The starting design was a 75-residue minibinder whose two helices lay against a largely helical surface of its target, a DUF4234 domain-containing protein from Deefgea. All structures and binding outcomes described here were computed, and none was tested by experiment.

Target sequence: MDRKEIITLMKSQSTWRLYFFSMFSLGIYTAYYIQQQSQKLAQIPNMPPISSNFINSTIAAYGLGAAFTVASFFVPPEHTINLTSTAFALISNVMALLWAFQMRQRLNTRLELSPKYADWFHGGWTFLFTALYINYKINQLHADQDLGIAS

Starting binder sequence: DEDSEEYILMFIAGHLAPYLFHKTLGWVIKARKKVEEEGSEEAKEELEELEEKLEEILEVMAKHMKLLAEMMKEQ

Backbone model:
Amino acid sequence: MDRKEIITLMKSQSTWRLYFFSMFSLGIYTAYYIQQQSQKLAQIPNMPPISSNFINSTIAAYGLGAAFTVASFFVPPEHTINLTSTAFALISNVMALLWAFQMRQRLNTRLELSPKYADWFHGGWTFLFTALYINYKINQLHADQDLGIAS
Amino acid sequence: DEDSEEYILMFIAGHLAPYLFHKTLGWVIKARKKVEEEGSEEAKEELEELEEKLEEILEVMAKHMKLLAEMMKEQ
Repeated sequence: MDRKEIITLMKSQSTWRLYFFSMFSLGIYTAYYIQQQSQKLAQIPNMPPISSNFINSTIAAYGLGAAFTVASFFVPPEHTINLTSTAFALISNVMALLWAFQMRQRLNTRLELSPKYADWFHGGWTFLFTALYINYKINQLHADQDLGIAS
Repeated sequence: DEDSEEYILMFIAGHLAPYLFHKTLGWVIKARKKVEEEGSEEAKEELEELEEKLEEILEVMAKHMKLLAEMMKEQ
């Protein structure tokens, strides 16, 4: 499986679509995106898969975060349900951060990307934007290979 | 390091703000109904406090959105 086929497989959607659907779904759409992209990654020959236990735990954390956030709506702000919802929201987003660095490491290595050519997945942006940056960079790489074909 | 703390705070604020927005908006709606039904000064103060929190959350979300847009412009 060559570089072009990998990037085309990993191409998903507009980064703004991912951002707003995640915001209005209380993170559930991010969990869906993580699961989908991890399944695609597993189809690539000689690519270390991301642990199914990690992915399932990430989905569970997002689900609990969303469920407790909805439950928080029916109780006063000082209730322990509110604290619990915030804790799971933080845990799930830390897990998305860890997922994003796993994706960064795997894609940089498999596609032989380098800071020298400015085509690699940047660590700072991965930290700040997690799945959003991973999606953005895949879109950028996809657009760049189309431009190179057109030239 | 203070630059590292700023990055950590932006990660926390940016990723938690949507959850806080949904909860705080719900509490604002409830507080507005309470003011309409009771009209008490206590209910009005509670509503004011929640509206201030909602405005702060919206400002954080706007900053996070601007930073994302700037990242995407740099390609």

On the binder's first helix, Phe11 and Leu16 met a mostly nonpolar stretch of the target from Ala89 to Leu97, while His15, Tyr19, His22, Lys23, Trp27 and Lys30 made hydrogen bonds. The second helix, rich in leucine and methionine, rested on target aromatics including Trp16, Trp125, Phe129 and Tyr136. Each variant was built on the best design so far, called the reference, and compared with it.

## Variant 1: positions 15 and 16

With His15 to Tyr and Leu16 to Val, the binder was predicted to be poorer than the reference. Tyr15 reached the target's Phe129, and the hydrogen bond at this position moved from the backbone of Leu128 to that of Phe129. The shorter Val16 kept target Leu90 but lost Ala89. Either change could have loosened the fit.

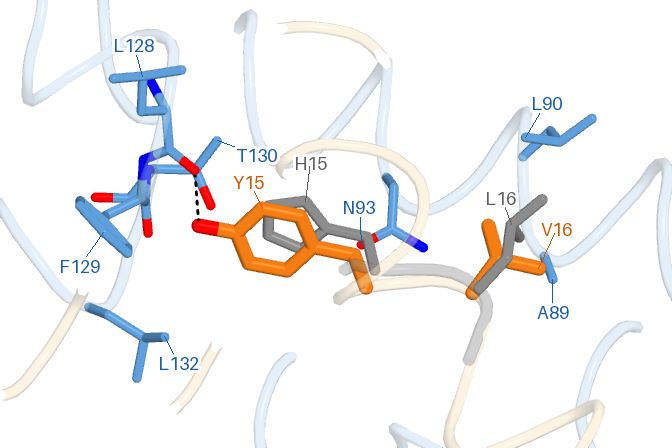
His15 to Tyr and Leu16 to Val near target Ala89, Leu90, Leu128 and Phe129, with old side chains gray, new ones orange and target residues blue. The close-ups each come from a single predicted structure, whose polar contacts are dashed; the text follows the consensus of the predictions, so the two can differ.

## Variant 2: positions 30 and 71

Lys30 to Val and Met71 to Leu rendered the modelled binder less sticky. Valine could not replace the lysine's hydrogen bond to the backbone of target Phe73. Leu71 stayed among the target's Trp125, Phe129 and Tyr133 but no longer reached Tyr136.

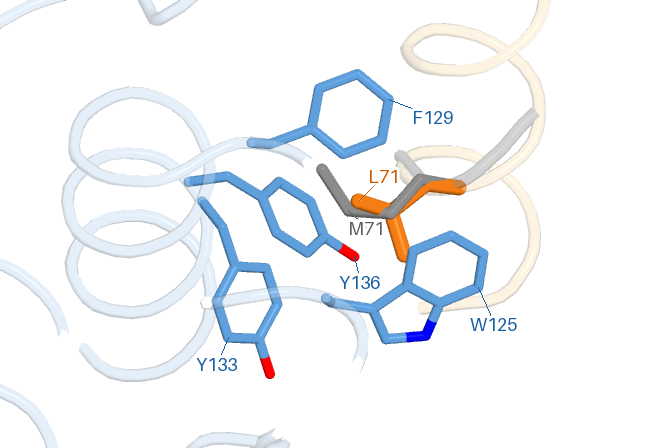
Met71 to Leu among target Trp125, Phe129, Tyr133 and Tyr136.

## Variant 3: positions 16 and 27

After Leu16 to Ala and Trp27 to Tyr, predicted binding deteriorated sharply. Ala16 made no lasting contact where leucine had covered target Ala89 and Leu90. Tyr27 still lay on the target's Pro77 and hydrogen-bonded to Asn82, but the tryptophan's bonds to the Ser72 and Val75 backbone were gone. Both losses probably mattered.

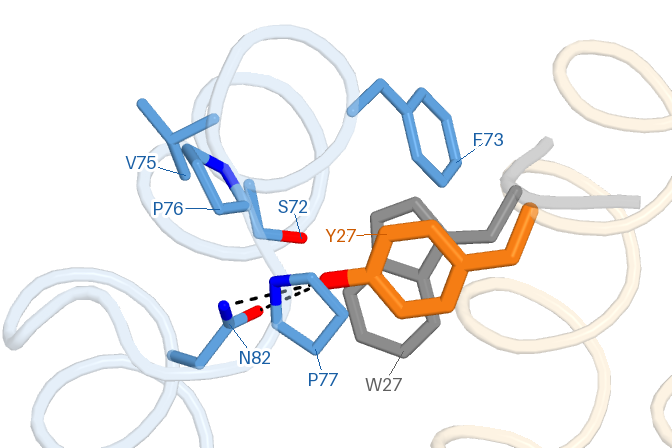
Trp27 to Tyr beside target Ser72, Val75, Pro77 and Asn82.

## Variant 4: positions 64 and 69

With His64 to Phe and Ala69 to Pro, computed binding went down steeply. Phe64 kept the target's Phe129 but lost both packing and hydrogen bonding to target Tyr19. Pro69 only grazed target Trp16, against which alanine had fitted. Proline lacks the amide hydrogen that a helix needs, so it may have distorted the second helix.

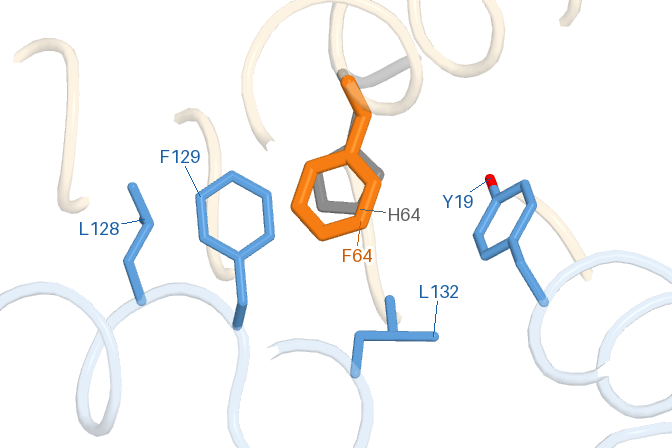
His64 to Phe near target Tyr19 and Phe129.

## Variant 5: positions 64 and 71

His64 to Phe and Met71 to Gln left predicted affinity about the same. Phe64 again made no hydrogen bond, but this time rested against both Tyr19 and Phe129 of the target. Gln71 retained target Trp125 and Phe129 while giving up Tyr133 and Tyr136. Since Phe64 was tolerated here, proline was the likelier cause of the previous drop.

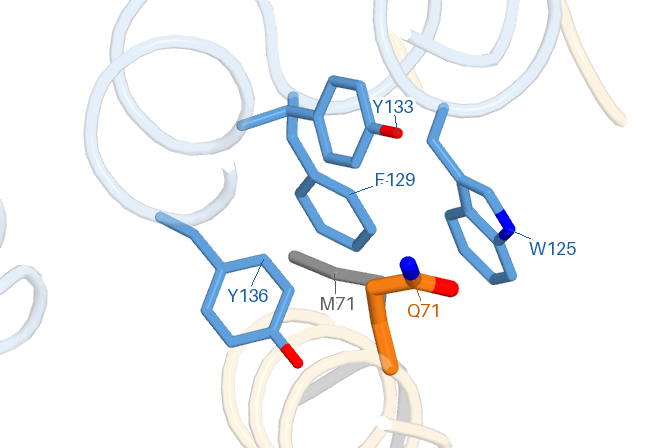
Met71 to Gln among target Trp125, Phe129, Tyr133 and Tyr136.

## Variant 6: positions 7 and 74

Tyr7 to Met and Glu74 to Ser improved predicted affinity. The tyrosine had only brushed target Phe127 and Leu128, whereas the flexible methionine settled against both and against Gly124. Binder residue 74 had little contact with target Trp125 before or after. The new packing suggested that Met7 drove the gain, although it was not tested alone. This variant became the reference.

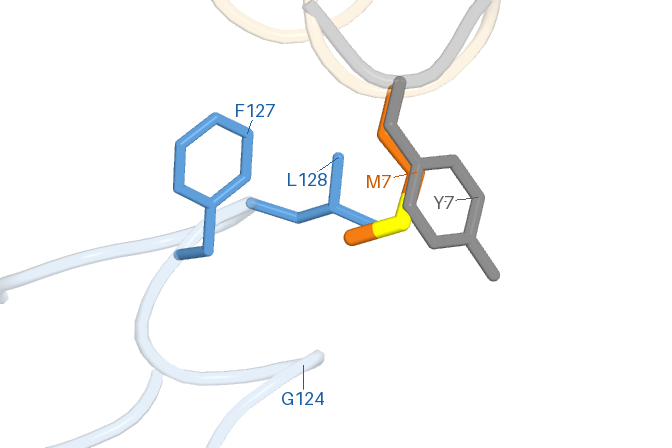
Tyr7 to Met beside target Gly124, Phe127 and Leu128.

## Variant 7: positions 15 and 75

His15 to Tyr and Gln75 to Val gave what was likely a poorer binder, according to the prediction. Tyr15 bonded to the backbone of both target Leu128 and Phe129, but nearby the binder's Met7, Met10 and Phe11 each lost a partner. Val75 lost a backbone hydrogen bond to target Tyr136. Tyr15 had now appeared in two weaker variants, perhaps because its larger ring displaced its neighbors.

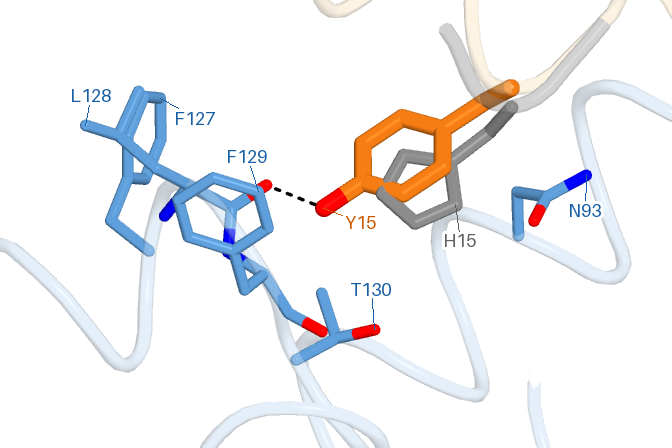
His15 to Tyr near target Asn93, Leu128 and Phe129.

## Variant 8: positions 19 and 67

Tyr19 to Phe and Leu67 to Phe made the binder less sticky in the model. Phe19 preserved the packing on target Leu26, Thr69 and Ala89, but without a hydroxyl it could not bond to the Leu26 backbone. Phe67 spread from target Phe129 onto Trp125 and Leu128. The wider contact brought no net gain, and the missing hydrogen bond was a plausible cost.

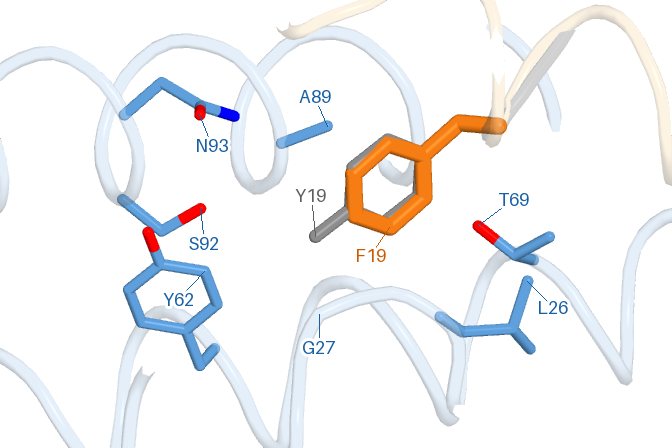
Tyr19 to Phe near target Leu26, Thr69 and Ala89.

## Variant 9: positions 8 and 23

Predicted binding deteriorated greatly after Ile8 to Val and Lys23 to Tyr. Val8 sat against target Phe127, which isoleucine had only skimmed in the reference. Lys23 had donated hydrogen bonds to the target's Asn82, Ser85 and Thr86. Tyrosine kept Asn82 and found the Pro77 backbone, but abandoned Ser85 and Thr86. A rigid ring was probably a poor substitute for a flexible amine in this polar cluster.

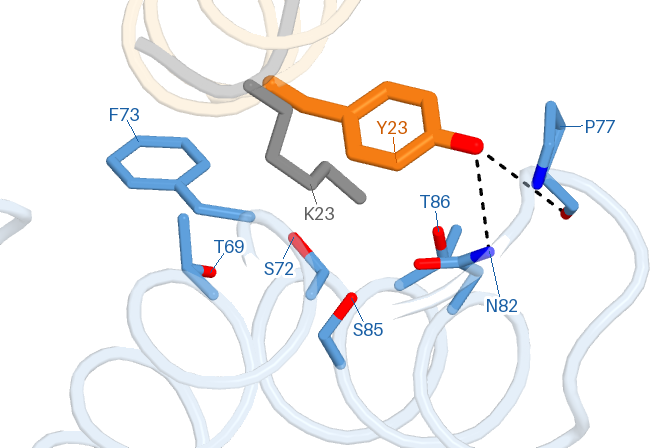
Lys23 to Tyr among target Pro77, Asn82, Ser85 and Thr86.

## Variant 10: positions 71 and 72

With Met71 to Gln and Met72 to Leu, modelled binding fell a long way. Gln71 hydrogen-bonded to target Trp125 and Tyr136 but left Phe129 and Tyr133. The branched Leu72 lost target Thr15 and the backbone bond to Tyr136. Gln71 had been tolerated in variant 5, which pointed to Leu72 or to the loss of both methionines together.

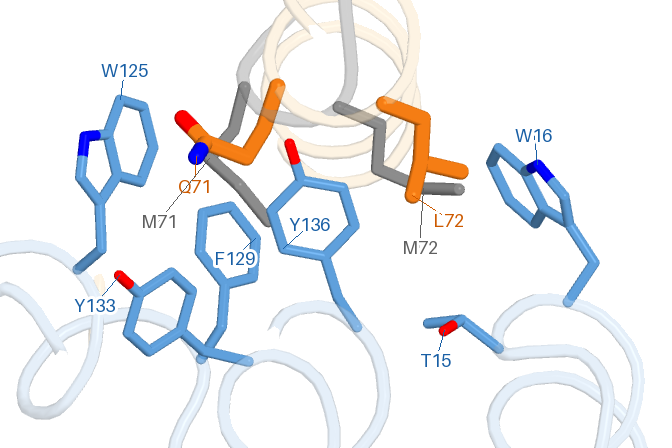
Met71 to Gln and Met72 to Leu near target Thr15, Trp16, Trp125 and Tyr136.

## Variant 11: positions 8 and 16

Ile8 to Leu and Leu16 to Phe decreased the binder's predicted affinity. Position 8 remained marginal, and Phe16 touched the same target residues as leucine, Ala89 and Leu90. However, the binder's Met7, Met10 and Phe11 lost contacts with target Phe127, Leu128 and Asn93, respectively. The bulkier ring may have shifted the first helix.

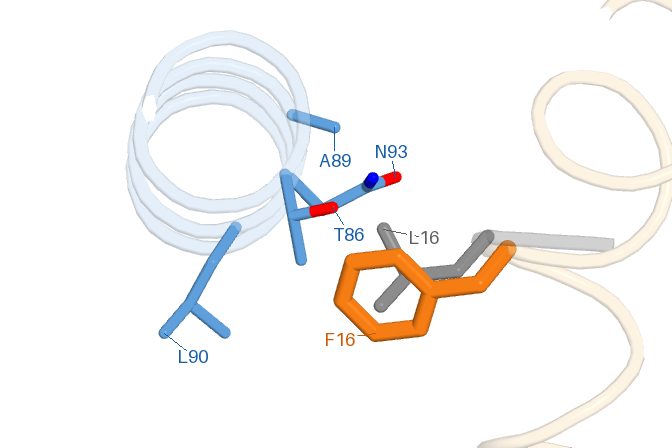
Leu16 to Phe beside target Ala89 and Leu90.

## Variant 12: positions 19 and 23

Tyr19 to Ala and Lys23 to Met greatly weakened predicted affinity. Ala19 gave up target Leu26 and Ala89 and scarcely reached Thr69. Met23, similar to lysine in length, still lay along target Thr69 and Ser72 but made none of its hydrogen bonds. Together the mutations stripped the middle of the first helix of polar anchors, a likely reason for the large drop.

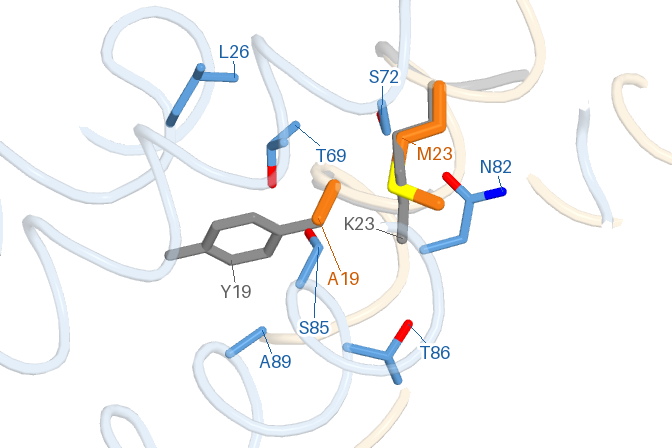
Tyr19 to Ala and Lys23 to Met near target Leu26, Thr69, Asn82, Ser85 and Thr86.

## Variant 13: positions 8 and 30

The variant carrying Ile8 to Glu and Lys30 to Gly was expected to be a poorer binder than the reference. Neither new residue held a steady contact. Glu8 put a charge near the nonpolar target Phe127, while Gly30 lost the bond to the target's Phe73 backbone. Glycine also tends to destabilize helices, which may have added to the cost.

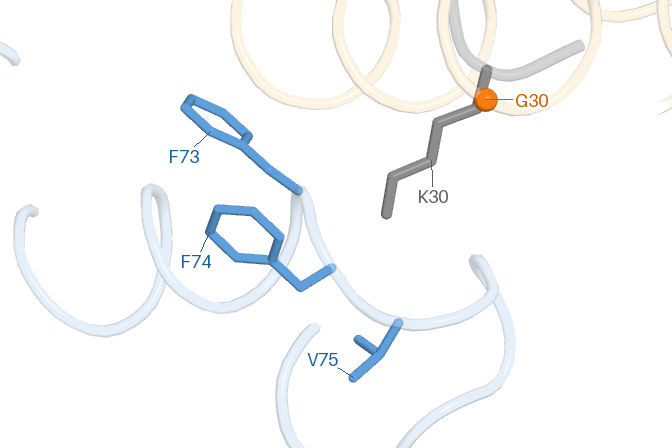
Lys30 to Gly near target Phe73, Phe74 and Val75.

## Variant 14: positions 7 and 11

Met7 to Val and Phe11 to Met reduced the binder's computed stickiness. Val7 appeared too short to reach target Gly124, Phe127 and Leu128. Met11 turned toward target Leu128 and Phe129, leaving the patch of Asn93, Val94, Leu97 and Phe127 that the aromatic ring had covered.

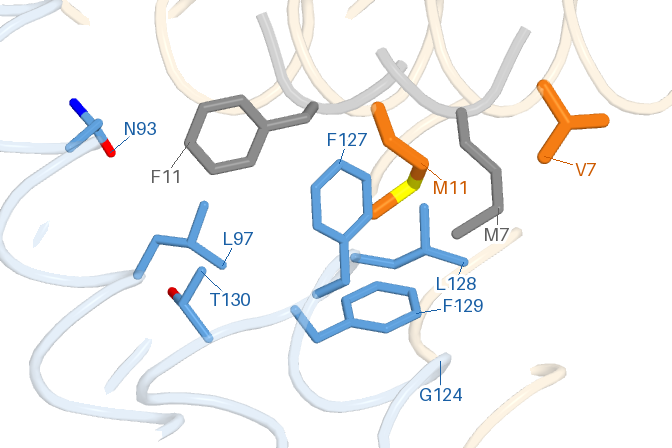
Met7 to Val and Phe11 to Met near target Asn93, Leu97, Phe127, Leu128 and Phe129.

## Variant 15: positions 22 and 67

After His22 to Val and Leu67 to Val, predicted binding improved. Val22 traded the histidine's bond to the target's Met23 backbone and its contact with Leu26 for packing on Thr69. Val67 kept target Phe129, and the binder's Phe11 and His15 gained Thr130 and Phe129, respectively. Smaller side chains may have let the helices seat better, but neither mutation could be credited alone. This variant became the reference.

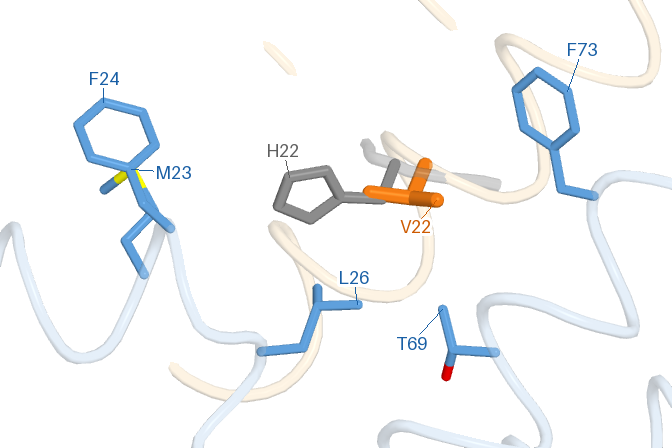
His22 to Val near target Met23, Leu26 and Thr69.

## Variant 16: positions 27 and 67

With Trp27 to Ile and Val67 to Phe, predicted binding went down. Ile27 kept only target Pro77, losing Asn82 and the bonds to the Ser72 and Val75 backbone. Phe67 again extended onto target Trp125 and Leu128 with no overall benefit. As in variant 3, the loss of the indole and its hydrogen bonding was a plausible cause.

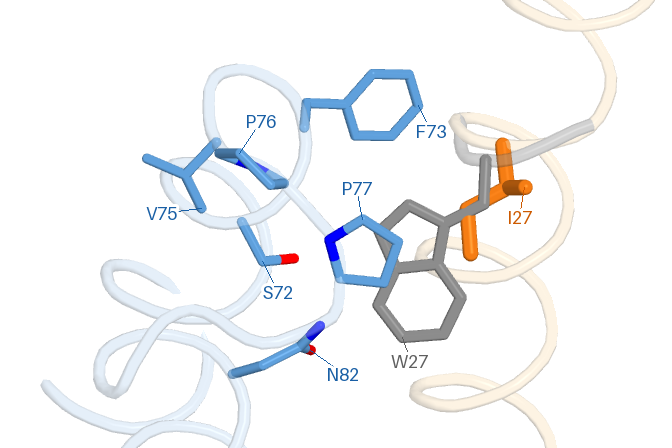
Trp27 to Ile beside target Ser72, Val75, Pro77 and Asn82.

## Variant 17: positions 30 and 65

Lys30 to Gln and Met65 to Phe did not appreciably alter predicted affinity. In this reference, Lys30 bonded to the backbone of target Phe74, and glutamine made a comparable bond to Phe73. Phe65 kept target Trp16 and Phe20, although both it and the binder's His64 lost touch with target Tyr19. As in variant 5, the His64 hydrogen bond seemed dispensable.

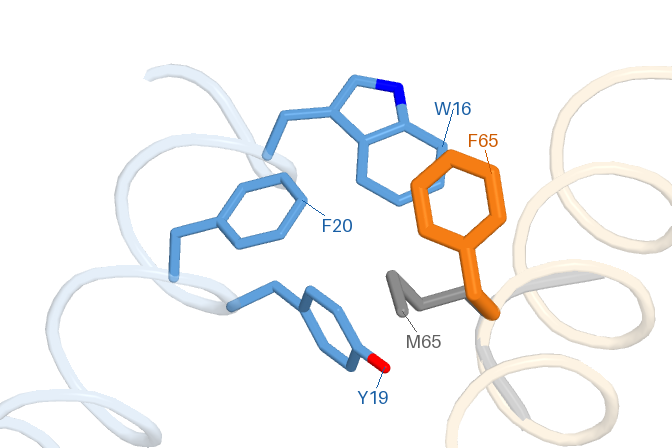
Met65 to Phe among target Trp16, Tyr19 and Phe20.

## Variant 18: positions 65 and 72

Met65 to Phe and Met72 to Gln severely weakened predicted affinity. Phe65 behaved as in the previous variant, which directed suspicion to position 72. Yet Gln72 kept the methionine's contacts with target Thr15, Trp16 and Tyr136, so the contacts alone did not explain the drop. Burying a polar amide there may have been costly, and the earlier Leu72 variant suggested that shape mattered too.

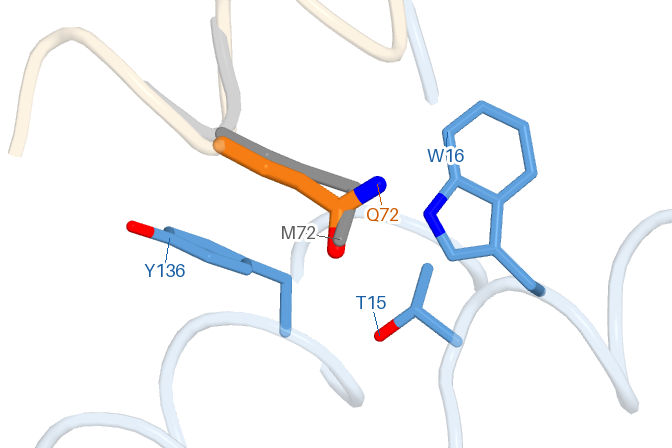
Met72 to Gln among target Thr15, Trp16 and Tyr136.

## What the predictions favored

The best design was variant 15, which carried Tyr7 to Met, His22 to Val, Leu67 to Val and Glu74 to Ser. It was predicted to bind better than the starting design, with a confidently modelled interface.

Final binder sequence: DEDSEEMILMFIAGHLAPYLFVKTLGWVIKARKKVEEEGSEEAKEELEELEEKLEEILEVMAKHMKVLAEMMKSQ

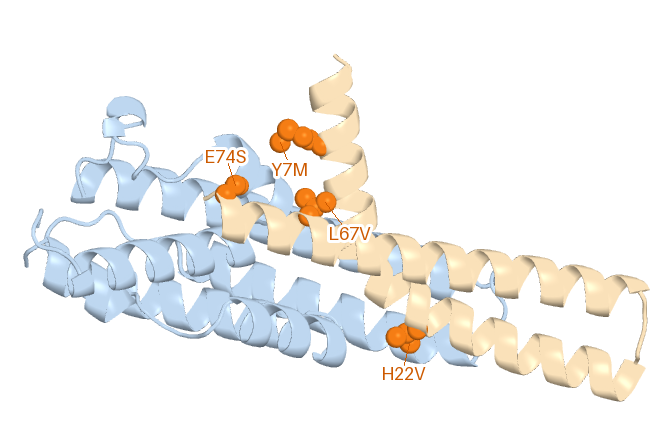
The whole final complex, with the target pale blue, the binder pale orange and side chains that differ from the start shown as orange spheres.

Because mutations came in pairs, the preferences at single positions remained inferences. On the binder's first helix, the predictions favored flexible Met7 and aromatic Phe11 over the patch around target Phe127, and a medium-sized Leu16 on target Ala89 and Leu90. They also favored well-placed hydrogen-bond donors: His15, Tyr19 and Trp27 for the target's backbone, and Lys23 for its Asn82, Ser85 and Thr86 cluster. At position 30, lysine or glutamine could supply the donor.

On the second helix, the predictions favored nonpolar packing against the target's aromatics, particularly an unbranched Met72 beside target Trp16 and Tyr136. Positions 64, 65 and 71 were more forgiving, and compact valines suited 22 and 67. The changes to avoid were proline within the helix, removal of the first helix's key donors, and larger rings at 15, 16 or 67, where extra bulk never came with better predicted binding.